# Side-chain swaps in a nanobody designed against COX assembly mitochondrial protein

The starting design was a 116-residue nanobody (VHH), modelled against a largely helical site on COX assembly mitochondrial protein from Bilateria. All structures and binding effects were computed from modelled interfaces, and none was measured.

Target sequence: MLTGDPEDRSLRNIEIDVLIPKKMRDKARDEICTEEVKAFTECCKNSSIFMVITCRKENTALKNCLDKWYQNEEFKNKCKEEYLDERSEFRRTGIPRKHNK

Starting nanobody sequence: QVQLQESGGGLVQPGGSLRLSCAASGDTSSIIAVGWYRQSPGKQRELVATILSDGETDHVYSVKGRFTISRENAKNAWYLQMNSLKPEDTGVYYCHALDRGYEDSWGQGTQVTVSS

Here is the predicted structure of the unmutated complex.
Amino acid sequence: MLTGDPEDRSLRNIEIDVLIPKKMRDKARDEICTEEVKAFTECCKNSSIFMVITCRKENTALKNCLDKWYQNEEFKNKCKEEYLDERSEFRRTGIPRKHNK
Amino acid sequence: QVQLQESGGGLVQPGGSLRLSCAASGDTSSIIAVGWYRQSPGKQRELVATILSDGETDHVYSVKGRFTISRENAKNAWYLQMNSLKPEDTGVYYCHALDRGYEDSWGQGTQVTVSS
Repeated sequence: MLTGDPEDRSLRNIEIDVLIPKKMRDKARDEICTEEVKAFTECCKNSSIFMVITCRKENTALKNCLDKWYQNEEFKNKCKEEYLDERSEFRRTGIPRKHNK
Repeated sequence: QVQLQESGGGLVQPGGSLRLSCAASGDTSSIIAVGWYRQSPGKQRELVATILSDGETDHVYSVKGRFTISRENAKNAWYLQMNSLKPEDTGVYYCHALDRGYEDSWGQGTQVTVSS
């Protein structure tokens, strides 16, 4: 059976252990911890090779925000459902979401 | 459809190194993740390391600092550099690809044996 079933809601280990955690980190970074990302990014623009040292406060704030949301079970379940919905939609239509063609 | 072929396995002494290669053919532009798995005798196949299409990597704790997954940019090839090998690393190593249709592709496996 080579074509994925859009109605399948089961997850493979790579999805559980890698892809959904990555979705959580990306979503937290891009949509939730945006002020922390902005602050760290601006500090890094003004720093050289030693940016981890000179931007330690900004880096710590970002890590704390990301860790908080990564440990949140409700957020994890939301990301899992979004992952499955995106997979089901792709299996149904063949149209990738936010892919650069 | 993606086809995968592993190479680089063999017999090596403890402390030695090996570099496994995974070459892909077919519709390789659809690949979103590549992983190396290993299967020790009598055990289930376990994920060892992954690399995503954006370059992000992850390694299981037991191989962290010893194994490194990488991709050769201009080619459809992935590598697992294995350093400081231990007898418990012995097993068949499989390359796996997940495509954007969420379908699996597996190689046939390459044997790695770490023994005196």

Residues are numbered sequentially along each chain, not by an antibody scheme. Swaps always refer to the binder.

In CDR2, the binder's T50 packed on target I14 and V18, and L52 on target V18 and K22. Its D54 and E56 formed salt bridges with target K22, and E56 also with R25. In CDR3, H96 lay against target I14, while Y102 rested on target Y83, R87 and F90 and made a backbone hydrogen bond to R12. The binder's E103 contacted target T3 and the backbone of G4, and its D104 paired with target R12.

## Round 1

D54->Y and E56->Q replaced the CDR2 acids paired with target K22 and R25, while G101->A altered a CDR3 residue that grazed target F90. The predicted outcome was a loss of affinity. The variant could not be placed reliably, perhaps because neutral side chains could not sustain the salt bridges.

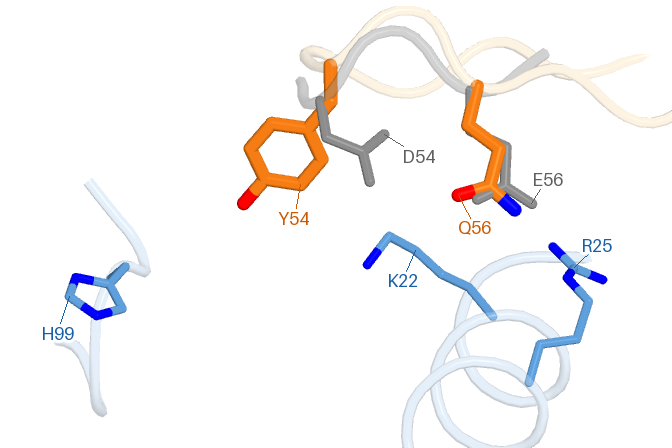
E56->Q and D54->Y near target K22 and R25, with old side chains in gray, new ones in orange and target residues in blue. In every panel, a dashed line is a polar contact in that particular model; the text counts only contacts that most of the models share.

## Round 2

In CDR3, R100->K changed a residue that brushed target F90, and D104->E lengthened the acid paired with target R12. Given these swaps, the model expected essentially unaltered binding, and neither was kept. Both residues retained their charges and contacts, which probably explains the tolerance, although the binder's E103 stopped packing on target T3.

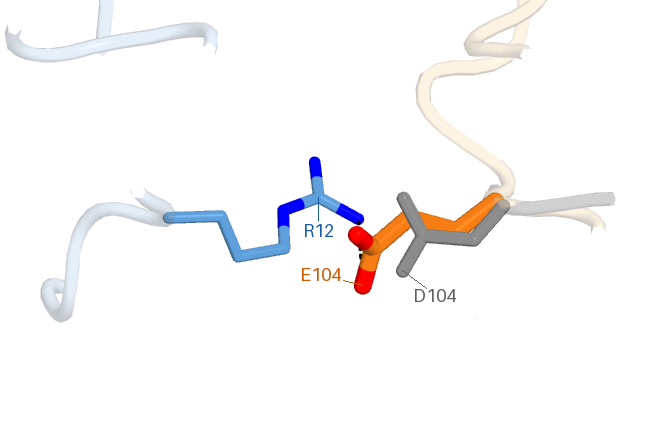
D104->E beside target R12.

## Round 3

Y102->G, E103->Q and D104->F changed the CDR3 stretch that met target Y83, R87 and F90 through its tyrosine, and target T3, G4 and R12 through its acids. The predicted interface became much weaker, with no dependable pose. Removing a broad ring and the charge opposite target R12 together plausibly left the loop little to hold on to.

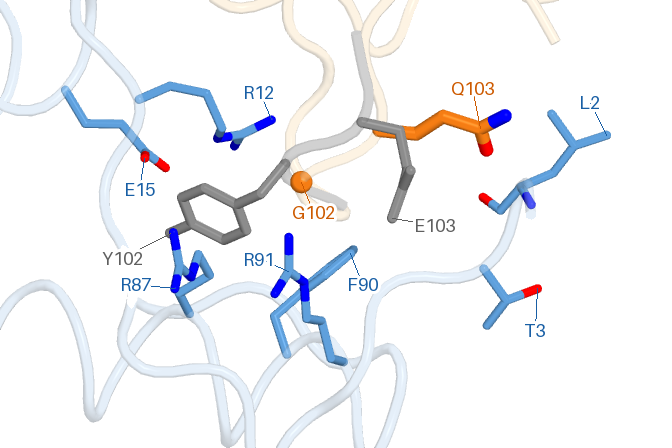
Y102->G and E103->Q, laid onto the earlier pose, near target T3, R12, R87 and F90.

## Round 4

L52->D replaced the leucine on target V18 and K22, E56->D shortened the acid reaching target K22 and R25, and Y102->F removed the hydroxyl from the ring on target Y83, R87 and F90. Introduced into the best design so far, they produced a loss in predicted binding. The pose was uncertain, but a charge beside a valine and a shorter reach to the basic residues were both possible costs.

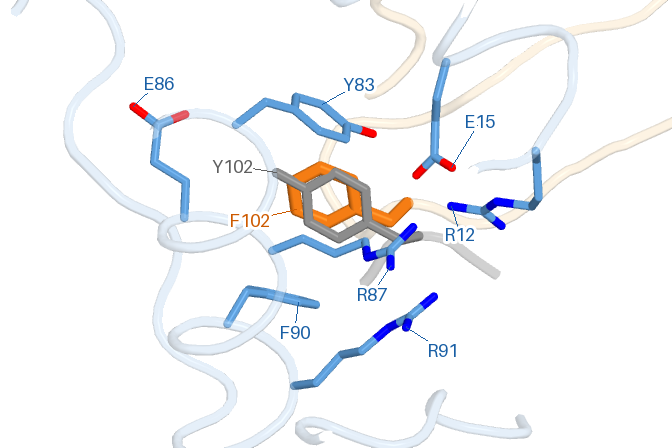
Y102->F among target R12, Y83, R87 and F90.

## Round 5

D54->S removed a CDR2 acid paired with target K22, and R100->W put a bulky ring where arginine had skimmed target F90. With these swaps, the complex was expected to be less stable. No trustworthy pose emerged. Serine could not keep the salt bridge, though the tryptophan may also have fitted poorly.

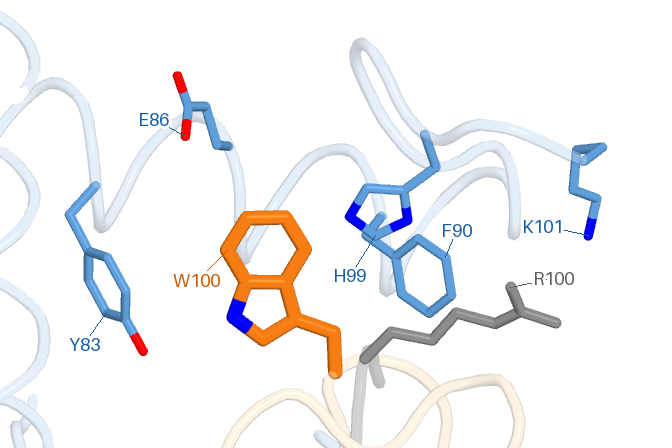
R100->W, laid onto the earlier pose, near target Y83, E86 and F90.

## Round 6

L98->Q alone changed a CDR3 leucine in faint contact with target R12, I14 and L19. The prediction was a loss of affinity, and the binder's placement became unclear. A polar amide probably suited the nonpolar surface of target I14 and L19 poorly, suggesting that even a lightly engaged position could matter.

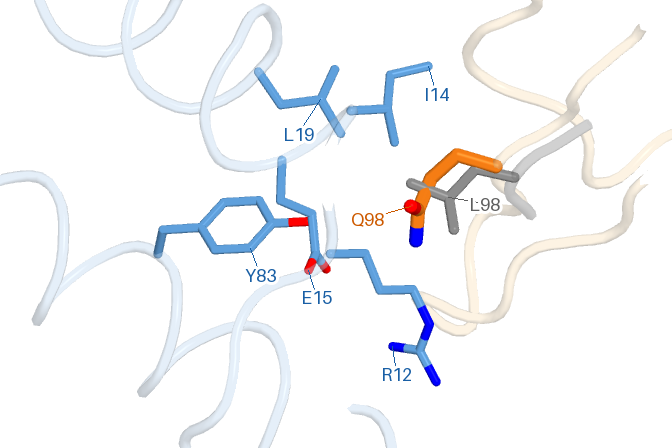
L98->Q near target R12, I14 and L19.

## Round 7

L52->Y enlarged the CDR2 residue on target V18 and K22, while Y102->I exchanged the CDR3 ring on target Y83, R87 and F90 for a branched chain. The model expected diminished binding and found no convincing arrangement. Both sites kept hydrophobic bulk, so the mismatch may have been one of shape.

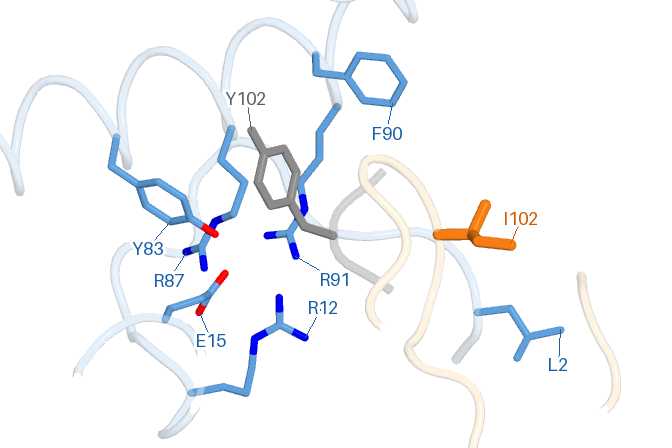
Y102->I, laid onto the earlier pose, near target Y83, R87 and F90.

## Round 8

E56->D shortened the partner of target K22 and R25, L98->I reshaped the residue grazing target R12, I14 and L19, and Y102->W enlarged the ring on target Y83, R87 and F90. The computed interface became weaker and its geometry unreliable. Each swap preserved chemical class, hinting that length or shape mattered at one or more of these sites.

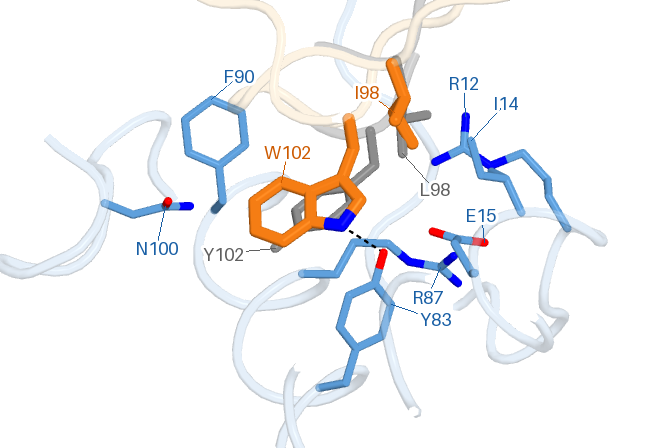
Y102->W and L98->I near target R12, I14, Y83, R87 and F90.

## Round 9

E56->W replaced the acid bridging target K22 and R25. It came with D58->L in CDR2 and G101->L in CDR3, at positions that only brushed target V18 and F90, respectively. Together they lowered predicted binding, leaving no well-defined pose. The added nonpolar bulk may have crowded the interface or failed to repay the lost salt bridges.

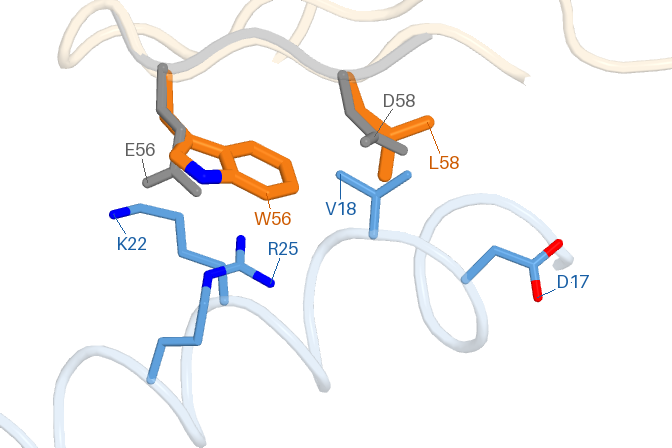
E56->W and D58->L, laid onto the earlier pose, near target D17, V18, K22 and R25.

## Round 10

D58->Y placed a ring where aspartate had scarcely reached target V18, and D104->E lengthened the partner of target R12. The complex was predicted to be more stable, and both swaps were carried forward. Y58 now packed on target V18, while E104 kept the salt bridge. Since D104->E had appeared in a neutral pair in round 2, the tyrosine's packing was the likelier cause, though it was not tested alone.

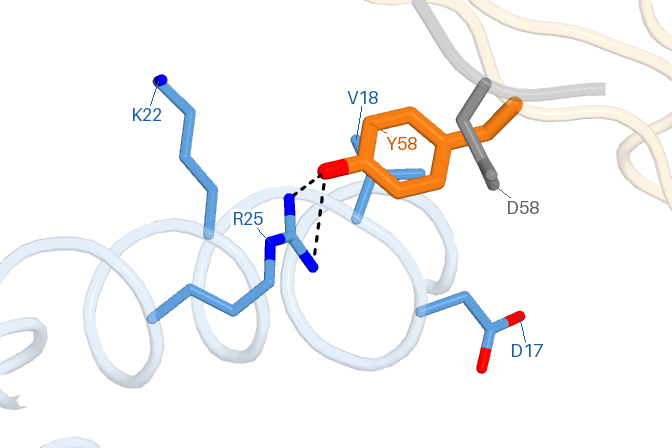
D58->Y near target D17, V18, K22 and R25.

## Round 11

T50->L enlarged the residue on target I14 and V18, Y58->V shrank the ring on target V18, and Y102->W enlarged the one on target Y83, E86, R87 and F90. The predicted outcome was a large loss of affinity. With no credible pose, the cause remained open, but all three swaps reshaped side chains that already packed against the target.

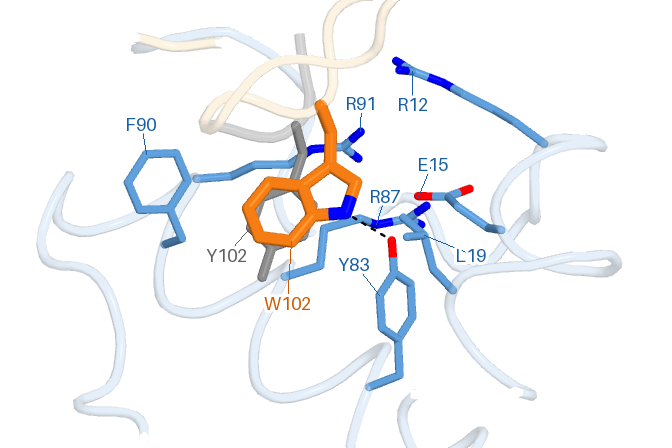
Y102->W near target Y83, R87 and F90.

## Round 12

L98->F alone introduced an aromatic ring where leucine had lightly touched target R12, I14, L19 and Y83. The model expected greatly improved binding, and this became the best design so far. F98 packed on target R12, I14, E15 and L19, and the binder's framework Y37 gained a hydrogen bond to the backbone of target I14. The ring probably filled space that leucine had left open, outweighing the loss of T50's packing on target I14 and E104's salt bridge to target R12.

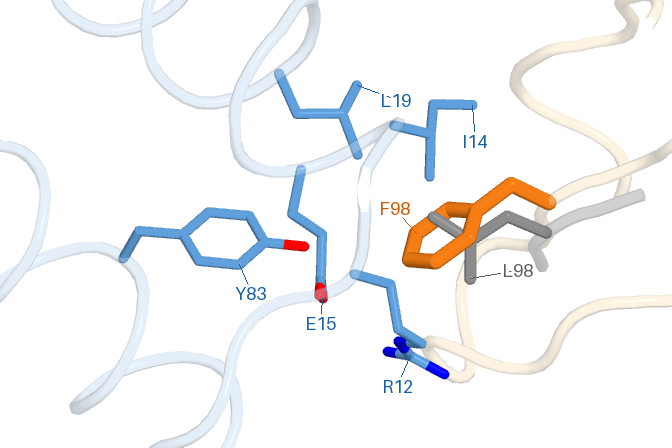
L98->F among target R12, I14, E15, L19 and Y83.

## Round 13

In CDR1, A33->L enlarged a residue grazing target I14, and V34->I changed one with no steady contact. In CDR3, R100->S shortened a side chain that brushed target F90 and N100. The modelled interface became neither stronger nor weaker, and the swaps were dropped. L33 packed on target I14 and L19, but the binder's Y37 lost its hydrogen bond, so the effects may have cancelled. I34 and S100 remained peripheral.

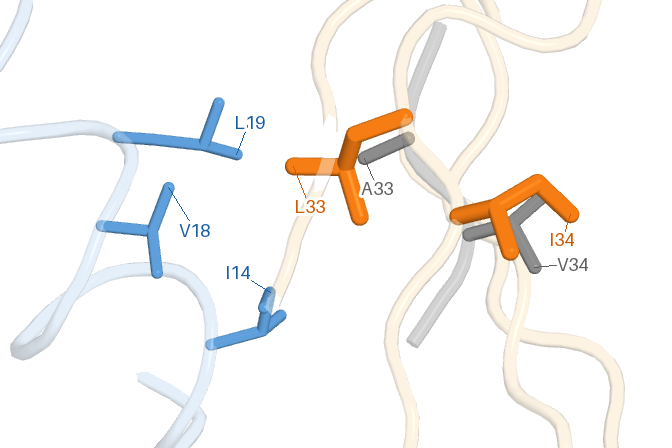
A33->L and V34->I, with target I14, V18 and L19.

## Round 14

Within CDR3, F98->Y added a hydroxyl to the ring on target R12, I14, E15 and L19, G101->R added a charge near target F90, and E104->K reversed the charge against target R12. They produced a large loss in predicted binding, with no settled pose. Repulsion from the target's arginines was plausible, as was a cost for burying the hydroxyl.

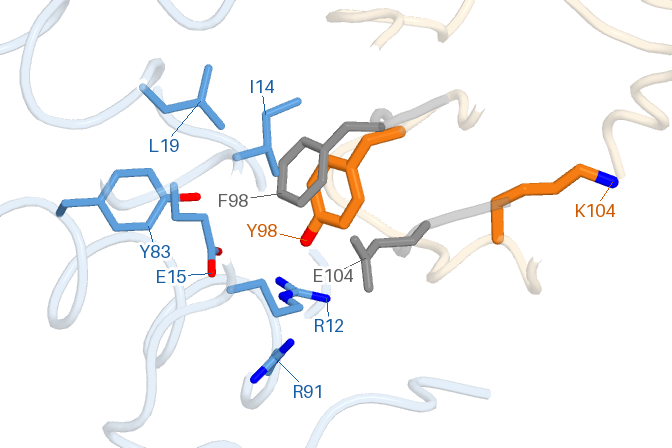
F98->Y and E104->K, laid onto the earlier pose, near target R12, I14, E15 and L19.

## Round 15

T28->I, S29->D and I31->L changed CDR1 residues that had no steady contact with the target. The complex was expected to be more stable, and all three were retained. The new residues made no steady contact either, but the binder's I32 now packed on target L19 and its T50 regained target I14. A shift in the loop may have been responsible, although the contacts did not reveal which swap mattered.

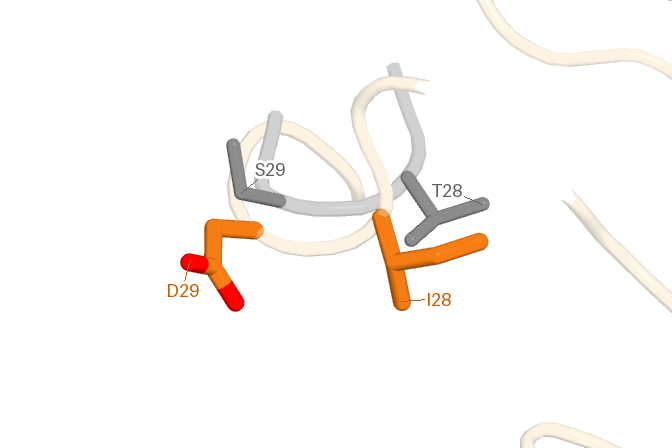
T28->I and S29->D, with no target residue close enough to be drawn.

## Round 16

E56->D shortened the partner of target K22 and R25, Y58->D removed the ring on target D17 and V18, and F98->I replaced the ring on target R12, I14, E15 and L19. The prediction was a large loss of affinity. D56 lost its salt bridges and only grazed target R25, D58 hardly reached the like-charged target D17, and I98 kept only target I14 and L19. The binder's Y37 also stopped packing on target N13. The smaller side chains apparently could not span the same surface.

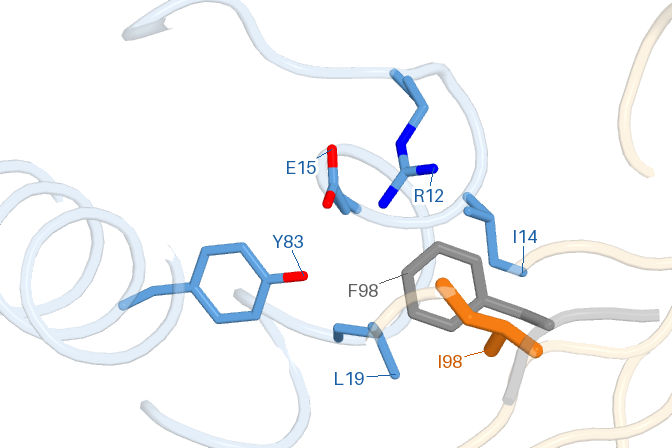
F98->I near target R12, I14, E15 and L19.

## Round 17

I28->V changed a CDR1 residue without steady contacts, A33->L enlarged one skimming target I14, and L52->D replaced the leucine on target V18 and K22. The model expected diminished binding. V28 stayed clear, L33 packed on target I14, V18 and L19, and D52 traded its packing for a salt bridge to target K22. The binder's I32 lost target L19, while its Y37 gained packing on target I14 but lost its hydrogen bond and its contact with target N13. The new contacts seemingly did not repay those displaced.

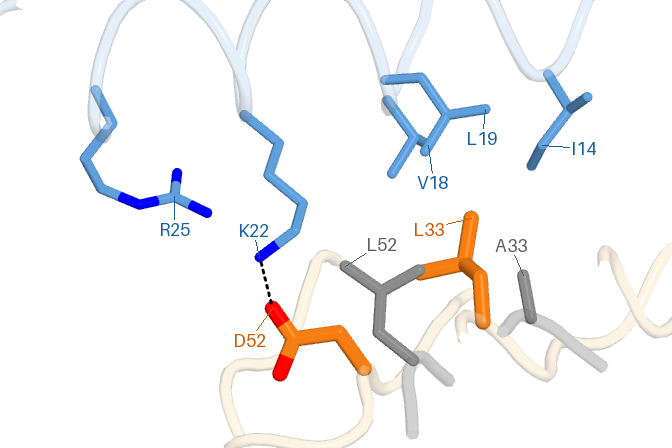
L52->D and A33->L near target I14, V18, L19 and K22.

## Round 18

Y58->H put a smaller, more polar ring on target D17 and V18, and F98->R put a charge in place of the ring on target R12, I14, E15 and L19. The predicted interface became much weaker, and the pose was unresolved. Arginine was probably ill suited to a partly nonpolar site bordered by target R12, though histidine may have contributed.

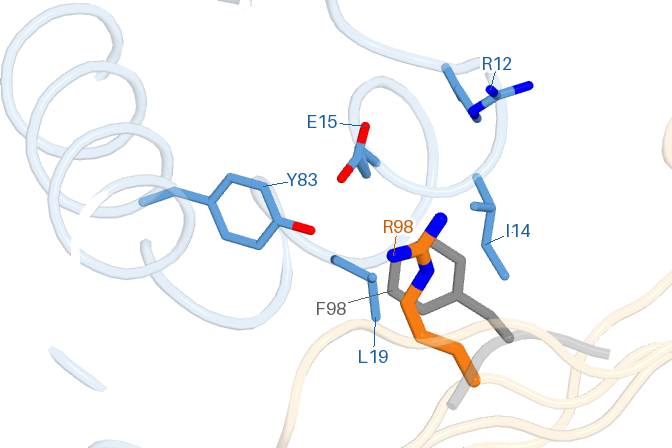
F98->R near target R12, I14, E15 and L19.

## The final design

The best design overall came from round 15 and carried T28->I, S29->D, I31->L, D58->Y, L98->F and D104->E. Its interface was modelled with confidence, and its predicted binding was far better than that of the start.

Final nanobody sequence: QVQLQESGGGLVQPGGSLRLSCAASGDIDSLIAVGWYRQSPGKQRELVATILSDGETYHVYSVKGRFTISRENAKNAWYLQMNSLKPEDTGVYYCHAFDRGYEESWGQGTQVTVSS

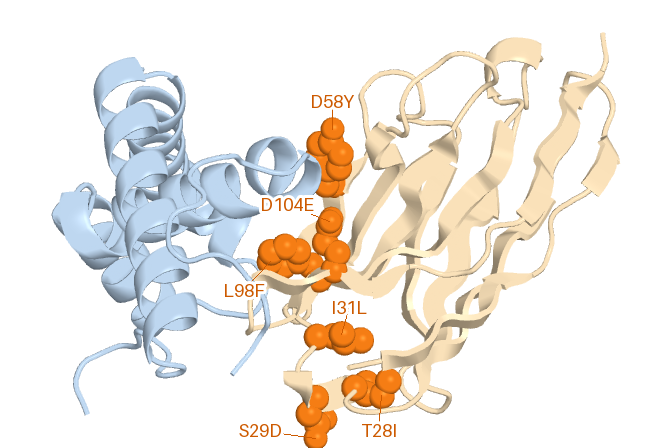
The final complex, with the target in pale blue, the binder in pale orange and side chains differing from the start as orange spheres.

## What this target wants from a binder

The predictions favored close, mostly nonpolar packing around target I14, V18 and L19. Phenylalanine at binder position 98 had the clearest support, and tyrosine appeared to suit position 58. The binder's I32, L47, T50, L52 and H96 completed this surface, with Y37 hydrogen-bonding to the target backbone.

On the flanks, the predictions favored keeping the binder's acidic D54 and longer E56 opposite target K22 and R25, and its Y102 on target Y83, R87 and F90. They also favored retaining E103 by target G4 and an acid at binder position 104 beside target R12, although that salt bridge was absent from the final model. Most of this evidence came from combined swaps.

The models argued against polar or charged residues at binder position 98, aspartate at 52 or 56, replacement of Y102, and positive charge at 104. Extra contacts, as with leucine at 33, brought no predicted gain when others were lost, whereas CDR1 swaps outside the contact surface could improve predicted binding.